The target was a barrier-to-autointegration factor-like protein from therian mammals, possibly a single domain of it. The site was largely helical, with adjoining loops, and mixed methionines and aromatic residues with polar and charged ones.

Target sequence: MNLFFFPFLLMSLMFQRMSNFMSCKLRTFLGEPMGEKCVAFVDGVGRDLARSLITCGYDKAYVLLGQFLLMHKKEEEFQMWLRMSFGATRQEAHMIANCLREWCNSFI

Starting binder, a 116-residue nanobody: QLQLVESGGGLVQAGGSMRLSCAASGSTYTDSVGWHRQAPGKQRELVAAINPFPTNLDDSVKGRFTISRDNTKNTVYLQMNSLKVEDTAVYYCARQLQYPRFYLYWGQGTQVTVSS

Modelled complex:
Amino acid sequence: MNLFFFPFLLMSLMFQRMSNFMSCKLRTFLGEPMGEKCVAFVDGVGRDLARSLITCGYDKAYVLLGQFLLMHKKEEEFQMWLRMSFGATRQEAHMIANCLREWCNSFI
Amino acid sequence: QLQLVESGGGLVQAGGSMRLSCAASGSTYTDSVGWHRQAPGKQRELVAAINPFPTNLDDSVKGRFTISRDNTKNTVYLQMNSLKVEDTAVYYCARQLQYPRFYLYWGQGTQVTVSS
């Protein structure tokens, strides 16, 4: 057994522990096709924020992803846009940007 | 062409009140308008925003600041009460269009100085 195998096993165990701290909603979003999901399925989008987004035409998860991509995945600008335009809290905006970034890292 | 003109800044004693005004060219009814501030050595931060939905106030100013809009004058106000020395900053008005590109139109800023 070489030294390369042992460090790889340790890294897998650490990654598994980090995955266990991921929110259930985030894991669900990343583990399924985005499809035609309502924007409310994006991690960080609560009931009141979803209503505001839907009212302005951001009713599907893919529409919100489209905006994130249009902004070149610049997370600080995207978060400010959510906070200023829809009343997202600082934490909600951070969670949403994280969710969309992780989706992009997994699928594009 | 979009124009934003801030007014109402100045010097005030701690515990005092002040109202900032942001007059915009054209209707702002469907646009988000926000007040940001930048204290010396700090990053610019959002303080309050108003749009067709519920207003957004940063936690650090809740209960002390209110934001309102007069659509007949295309003016957004920031009412600041119970001012603290840490509220000292340059206050900027920013307007964001809802379609389809992210773009902020910034005013020149107005200095607010709170003395102890």
């Amino acid at each position: 057994m070489n030294l390369f195998f042992f460090p790889f096993l340790l890294m897998s165990l650490m990654f598994q522990r980090m995955s266990n701290f991921m929110s259930c909603k985030l894991r669900t979003f990343l583990g399924e096709p985005m499809g035609e999901k309502c924007v409310a399925f994006v991690d960080g989008v609560g009931r009141d924020l979803a209503r505001s987004l839907i009212t302005c035409g951001y009713d599907k998860a893919y529409v919100l992803l489209g905006q994130f991509l249009l902004m070149h995945k610049k997370e600080e600008e995207f978060q400010m846009w959510l906070r200023m335009s829809f009343g997202a809290t600082r934490q909600e905006a951070h969670m949403i940007a994280n969710c969309l970034r992780e989706w992009c890292n997994s699928f594009i | 062409q979009l124009q934003l003109v801030e007014s109402g800044g100045g010097l005030v004693q701690a515990g005092g009140s002040m109202r900032l005004s942001c007059a915009a060219s054209g209707s702002t009814y469907t646009d988000s308008v926000g007040w940001h501030r930048q204290a010396p050595g700090k990053q610019r931060e959002l303080v309050a925003a108003i749009n067709p939905f519920p207003t957004n106030l940063d936690d650090s100013v809740k209960g002390r600041f209110t934001i309102s809009r007069d659509n007949t004058k295309n003016t957004v106000y920031l009412q600041m009460n119970s001012l603290k020395v840490e509220d000292t900053a340059v206050y900027y008005c920013a307007r964001q269009l809802q379609y389809p590109r992210f773009y902020l139109y910034w005013g020149q800023g107005t200095q607010v100085t709170v003395s102890s």

All structures and binding outcomes here were computed predictions, not measurements. Numbering runs sequentially along each chain, not by an antibody scheme.

At the start, the binder's Ser32, Leu46, Ala49 and Leu104 gathered around target Met84, its Asp58 paired with target Arg83 and Arg90, and its Phe102 lay against target Met71, Glu77 and Trp81. Each mutant was built on the best design so far, and only improvements were carried forward.

The predicted affinity conferred by Gln96Tyr, in CDR3, trailed that of the starting design. The glutamine had rested on target Trp81 and hydrogen-bonded to target Ser85. The mutant could not be placed reliably, so crowding by the larger ring was only a possible explanation.

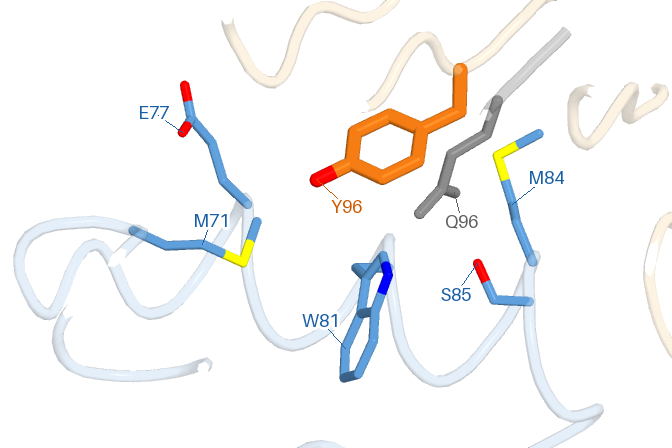
Gln96Tyr beside target Trp81, Met84 and Ser85, with the old side chain gray, the new one orange and target residues blue. Throughout, dashed lines are the polar contacts of just the one model drawn; only those that persist from model to model count as bonds in the text.

In this model, Asn51Gly in CDR2 together with Pro100Phe in CDR3 appeared to leave the binder better at binding the target. Asn51 had hydrogen-bonded to the backbone of target Met84 and Ser85, whereas glycine made no lasting contact. Pro100 had only grazed target Leu70, while Phe100 formed a backbone hydrogen bond with target Gln67. Elsewhere, binder Glu45 gained a salt bridge to target Arg90, and binder Leu46 a backbone hydrogen bond to target Arg83. This mutant could not separate the two replacements, and both were carried forward.

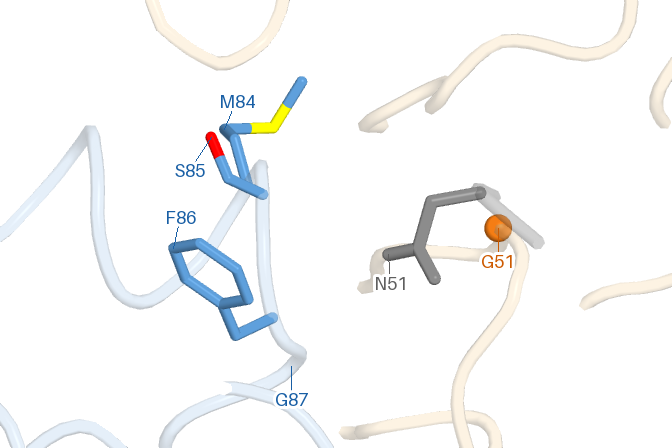
Asn51Gly beside target Met84, Ser85, Phe86 and Gly87.

In the Asp58Val mutant, the binder's predicted hold on the target was far weaker. This CDR2 aspartate had formed salt bridges with target Arg83 and Arg90, which an uncharged valine cannot do. No dependable pose emerged, but lost charge pairing was the likely cause.

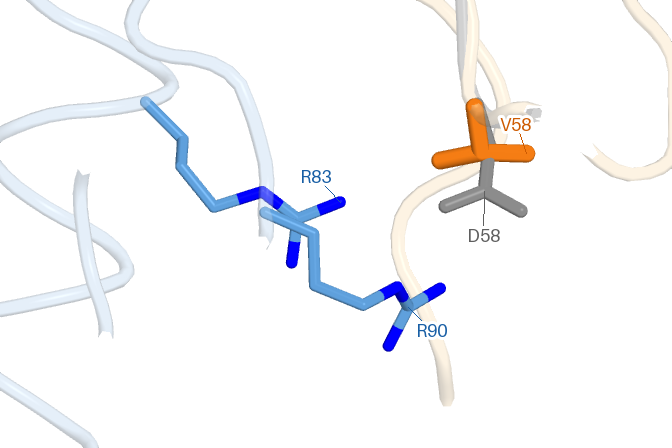
Asp58Val, laid onto the earlier pose, with target Arg83 and Arg90.

After Asp58Trp, the binder was expected to bind more loosely. Tryptophan gave up the salt bridges and found no stable partner. The pose shifted, and hydrogen bonds from binder Leu46 to target Arg83 and from binder Asn56 to target Gly87 disappeared. A large ring seemed no substitute for a negative charge.

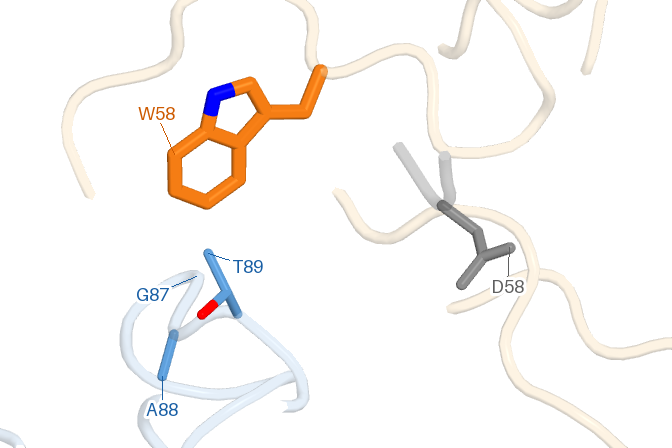
Asp58Trp with target Gly87, Ala88 and Thr89, the old binder laid onto the new pose.

The bottom line on Ala49Phe, in CDR2, was much poorer predicted binding. The alanine had sat just within reach of target Arg83 and Met84. The mutant had no trustworthy pose; plausibly, a space that accepted a methyl group could not take a phenyl ring.

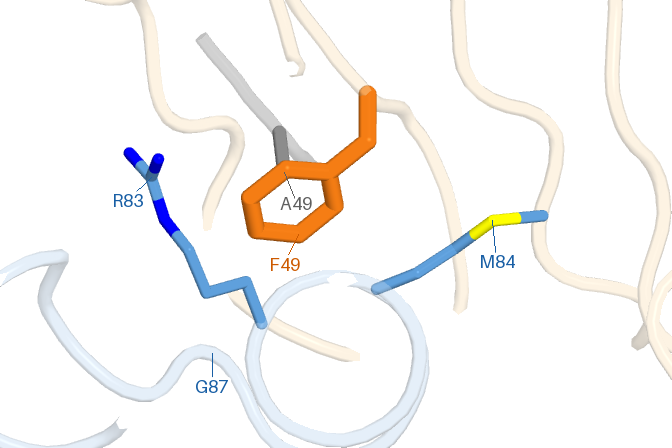
Ala49Phe near target Arg83, Met84 and Gly87.

With Ser32Asp, in CDR1, the modelled binder gripped the target worse. Serine had hydrogen-bonded to the backbone of target Met84; aspartate instead lay against target Met84 and Ser85 and bonded to the latter. Binder Phe53 also moved off those residues onto target Ser52 and Thr55. Holding a charge beside a methionine may have cost more than the new contacts repaid.

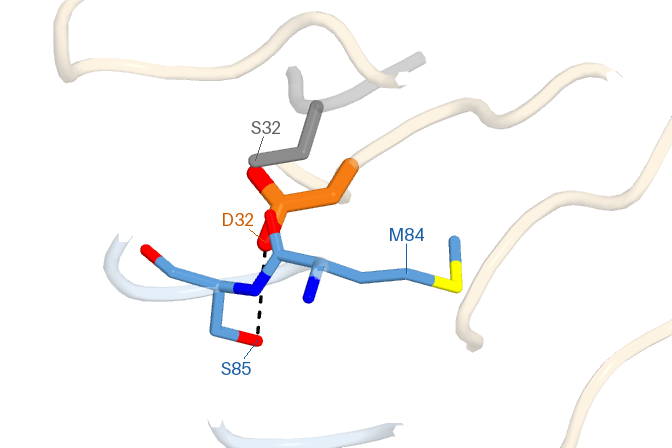
Ser32Asp beside target Met84 and Ser85.

The computed affinity conferred by Ala94Arg fell far below that of the best design so far. Ala94, at the base of CDR3, had only brushed target Met84. No reliable arrangement was found for the mutant, whose long, charged side chain probably fitted badly near that nonpolar residue.

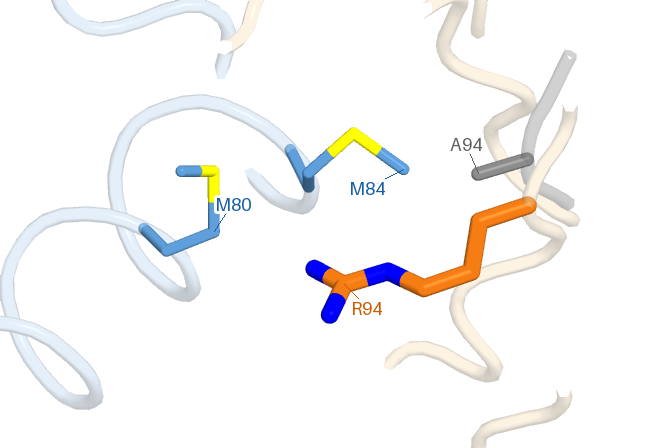
Ala94Arg near target Met80 and Met84.

In this model, Asp58Trp combined with Tyr99His appeared to leave the binder worse at binding. Tyr99, in CDR3, had leaned on target Cys56 and Tyr58 and made a backbone hydrogen bond to target Trp81. Neither new residue kept a steady contact, and the salt bridges from binder Asp58 and Glu45 were gone. Since Asp58Trp had already fared worse alone, the histidine's share remained unclear.

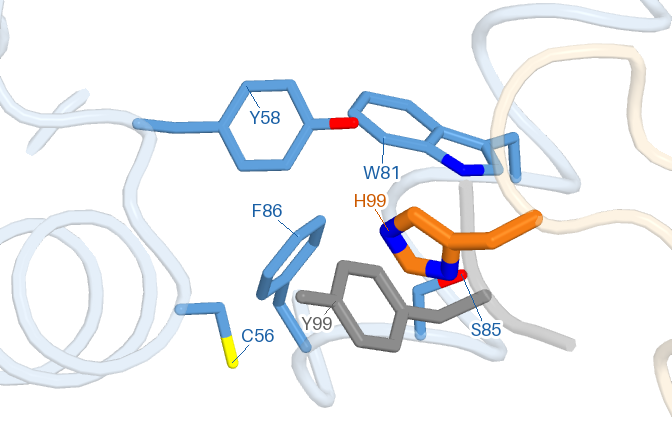
Tyr99His among target Cys56, Tyr58, Trp81 and Phe86.

In the Ala94Tyr mutant, the modelled hold on the target was much weaker. Alanine's light touch on target Met84 gave way to a complex that could not be positioned with confidence. As arginine and tyrosine had both fared badly, bulk seemed a likelier problem than charge.

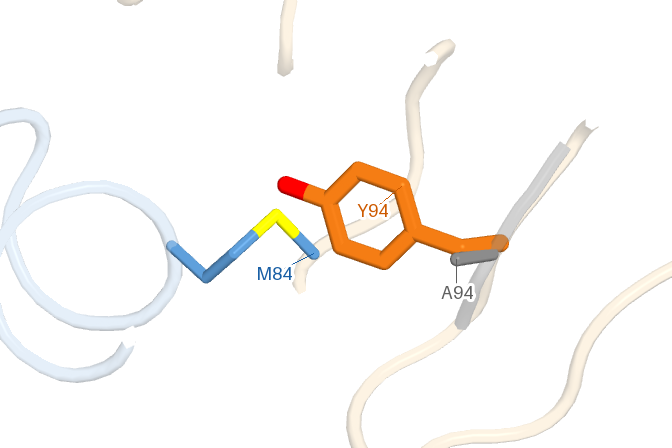
Ala94Tyr, laid onto the earlier pose, with target Met84.

After Ser32Trp, the binder was predicted to bind far more loosely. The small hydroxyl that had reached the backbone of target Met84 was gone, and no credible pose remained. An indole was probably too large for so close an approach.

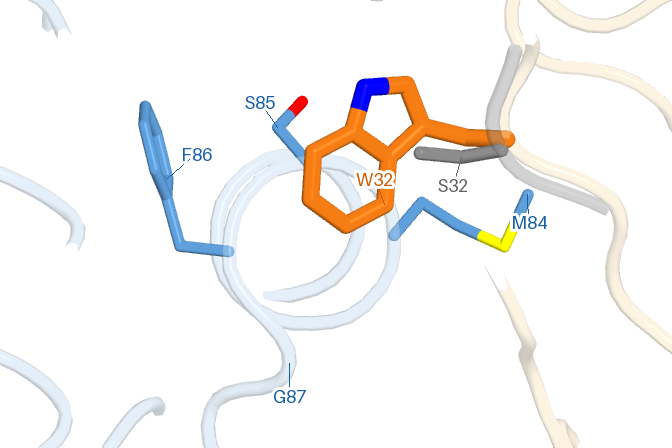
Ser32Trp, laid onto the earlier pose, with target Met84 through Gly87.

For Gln96Met, the bottom line was that predicted binding was essentially unaffected. Methionine traded the hydrogen bond to target Ser85 for packing against target Met84 and Ser85. That packing may have been offset by losses elsewhere, including binder Leu46's contact with target Met84 and binder Tyr99's with target Cys56.

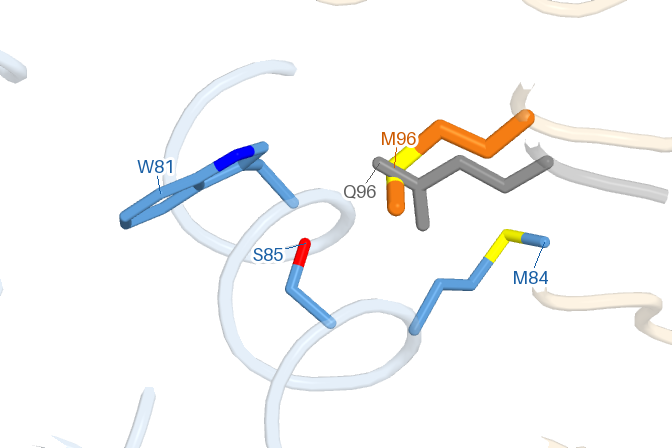
Gln96Met beside target Trp81, Met84 and Ser85.

With Gln96Asn, the binder gripped the target about the same in the model. The shorter amide lost the bond to target Ser85 and made no consistent contact, suggesting that this bond was dispensable. Binder Asp58 also lost its salt bridge to target Arg83, so the contacts did not readily explain the even result.

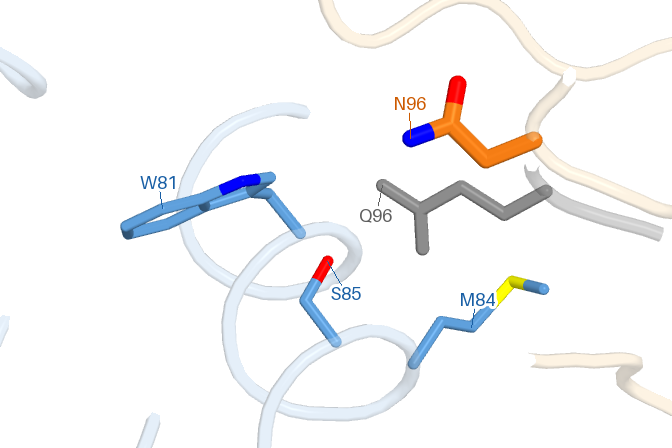
Gln96Asn beside target Trp81, Met84 and Ser85.

The predicted affinity conferred by Ser32Phe lagged far behind that of the best design so far. A phenyl ring cannot reproduce serine's hydrogen bond to the backbone of target Met84, and the mutant's placement was uncertain. Taken with aspartate and tryptophan, this pointed to a need for a small, neutral hydrogen-bond donor.

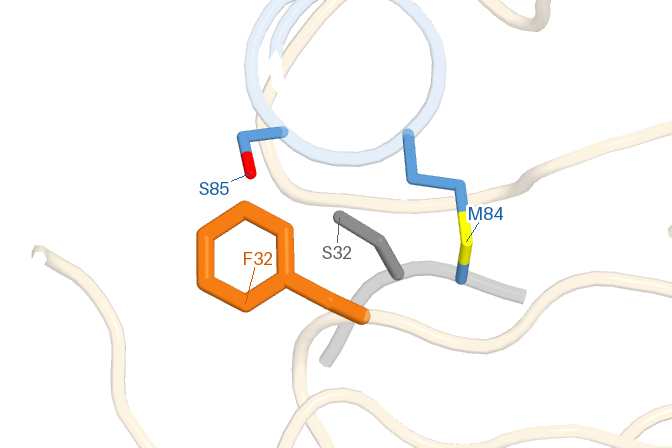
Ser32Phe beside target Met84 and Ser85.

In this model, Leu104Ile in CDR3 appeared to make the nanobody a poorer binder. Both isomers merely skimmed target Met84, but binder Tyr99 lost its packing on target Cys56 and its bond to target Trp81, and binder Leu46 its bond to target Arg83. Branching nearer the backbone may have disturbed the loop.

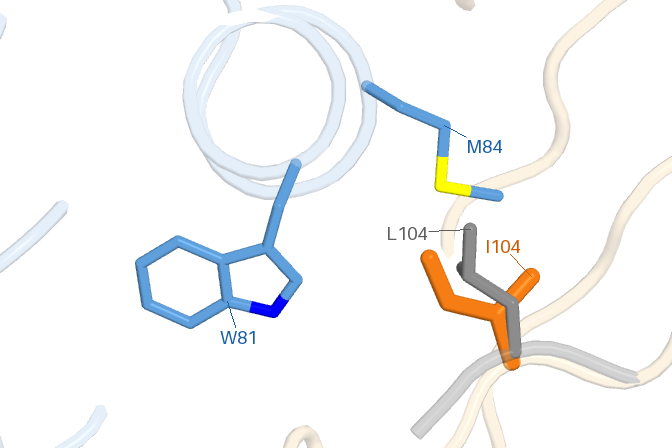
Leu104Ile with target Trp81 and Met84, the old binder laid onto the new pose.

In the Asn56Tyr mutant, the computed hold on the target was weaker. This CDR2 asparagine had hydrogen-bonded to the backbone of target Gly87 and Ala88 and touched target Thr89. Tyrosine lay against target Gly87 and Ala88 and bonded to target Arg83 instead. The compact amide seemed the better match for the loop's exposed backbone.

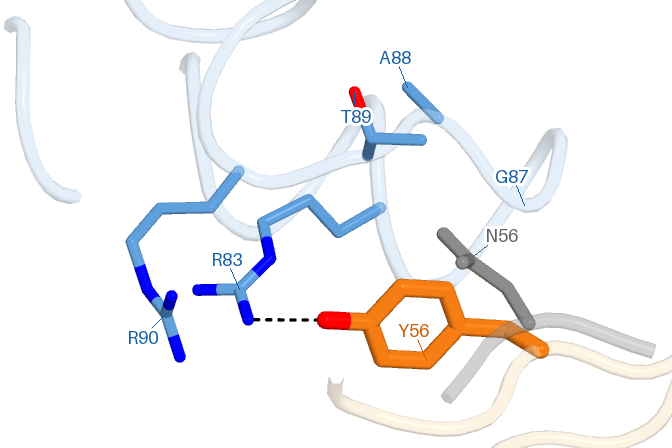
Asn56Tyr near target Arg83, Gly87, Ala88 and Thr89.

After Gln96Val, the binder was expected to bind tighter, and the replacement was kept. Valine exchanged the hydrogen bond to target Ser85 for nonpolar contact with target Met84, while binder Tyr99 moved from target Cys56 to Ser85. With methionine and asparagine neutral and tyrosine worse, the position appeared to reward a side chain that was both compact and hydrophobic.

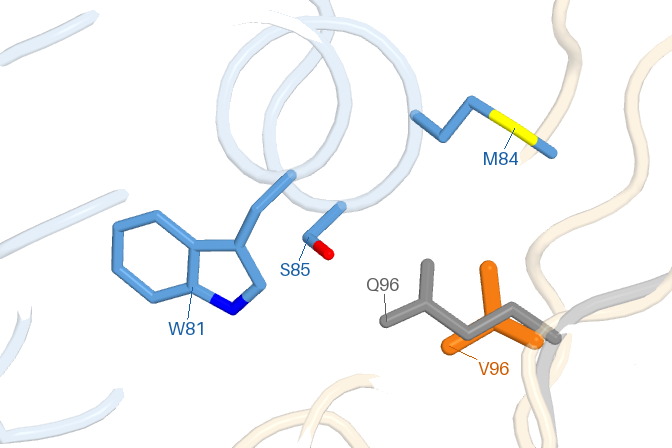
Gln96Val beside target Trp81, Met84 and Ser85.

The bottom line on Tyr99Leu was improved predicted binding, so it too was carried forward. Tyrosine had by then rested on target Ser85. Leucine kept the backbone hydrogen bond to target Trp81 and settled among target Cys56, Tyr58, Trp81 and Phe86. That largely nonpolar cluster probably suited a branched aliphatic group better than a long phenol.

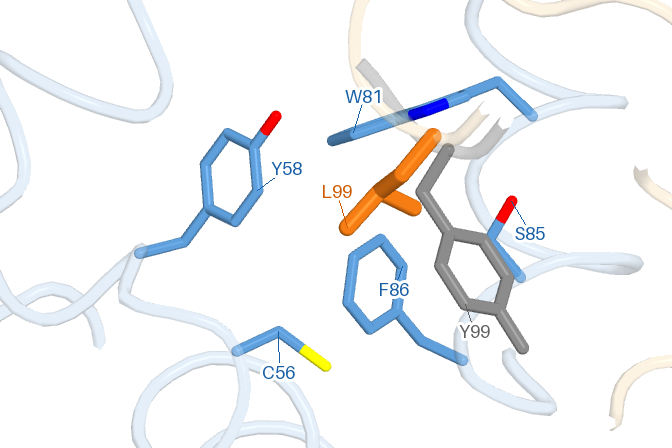
Tyr99Leu among target Cys56, Tyr58, Trp81, Ser85 and Phe86.

With Phe100Pro, which restored the starting residue, the binder was predicted to grip the target worse. Phe100 had lain against target Tyr58 and made a backbone hydrogen bond to target Gln67. Proline did neither, and neighbouring binder Leu99 lost its contacts with target Trp81. Proline lacks a backbone NH and restricts the chain, which could explain both effects.

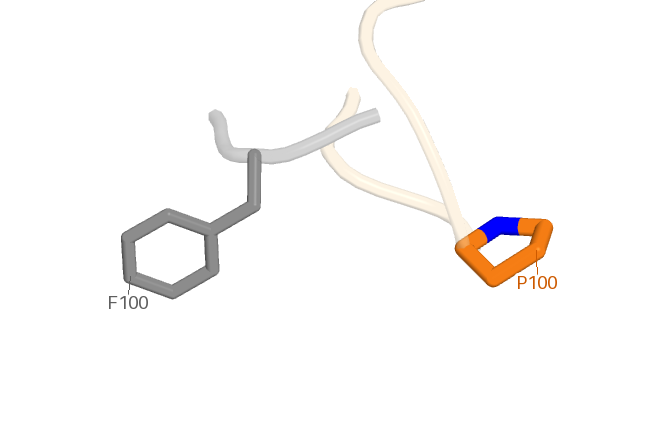
Phe100Pro, with the old binder laid onto the new pose and no target residue near enough to draw.

The best design overall carried Asn51Gly, Gln96Val, Tyr99Leu and Pro100Phe. Its predicted binding was far better than the starting design's, and its interface was modelled with moderate confidence.

Final sequence: QLQLVESGGGLVQAGGSMRLSCAASGSTYTDSVGWHRQAPGKQRELVAAIGPFPTNLDDSVKGRFTISRDNTKNTVYLQMNSLKVEDTAVYYCARVLQLFRFYLYWGQGTQVTVSS

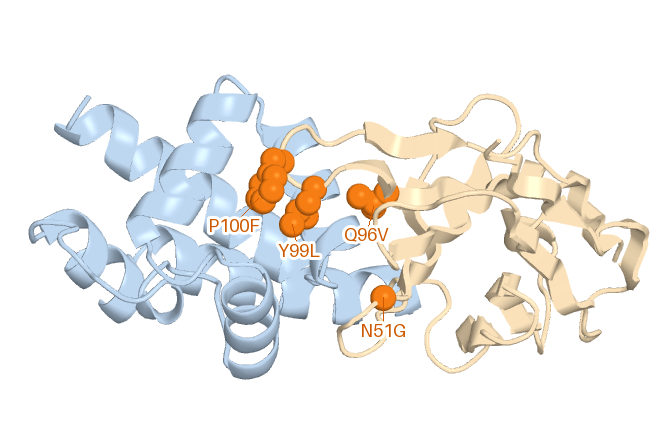
The final complex, with the target pale blue, the binder pale orange and side chains that differ from the start as orange spheres.

Overall, the predictions favored a hydrophobic CDR3: a compact valine at 96 against target Met84, leucine at 99 in the cluster around target Trp81, and phenylalanine over proline at 100, beside target Tyr58 and Gln67. In CDR2 they favored polar partners, with aspartate at 58 for target Arg83 and Arg90 and asparagine at 56 for the backbone of target Gly87 and Ala88. Binder His36, Leu46, Phe53, Pro54 and Phe102 also supplied packing but were never varied, and Gly51 was never tested alone. Near target Met84, the predictions favored keeping the binder's small Ser32, Ala49 and Ala94, along with Leu104. They disfavored bulk at binder positions 32, 49 and 94, a negative charge at 32, tyrosine at 56 or 96, and losing the acid at 58.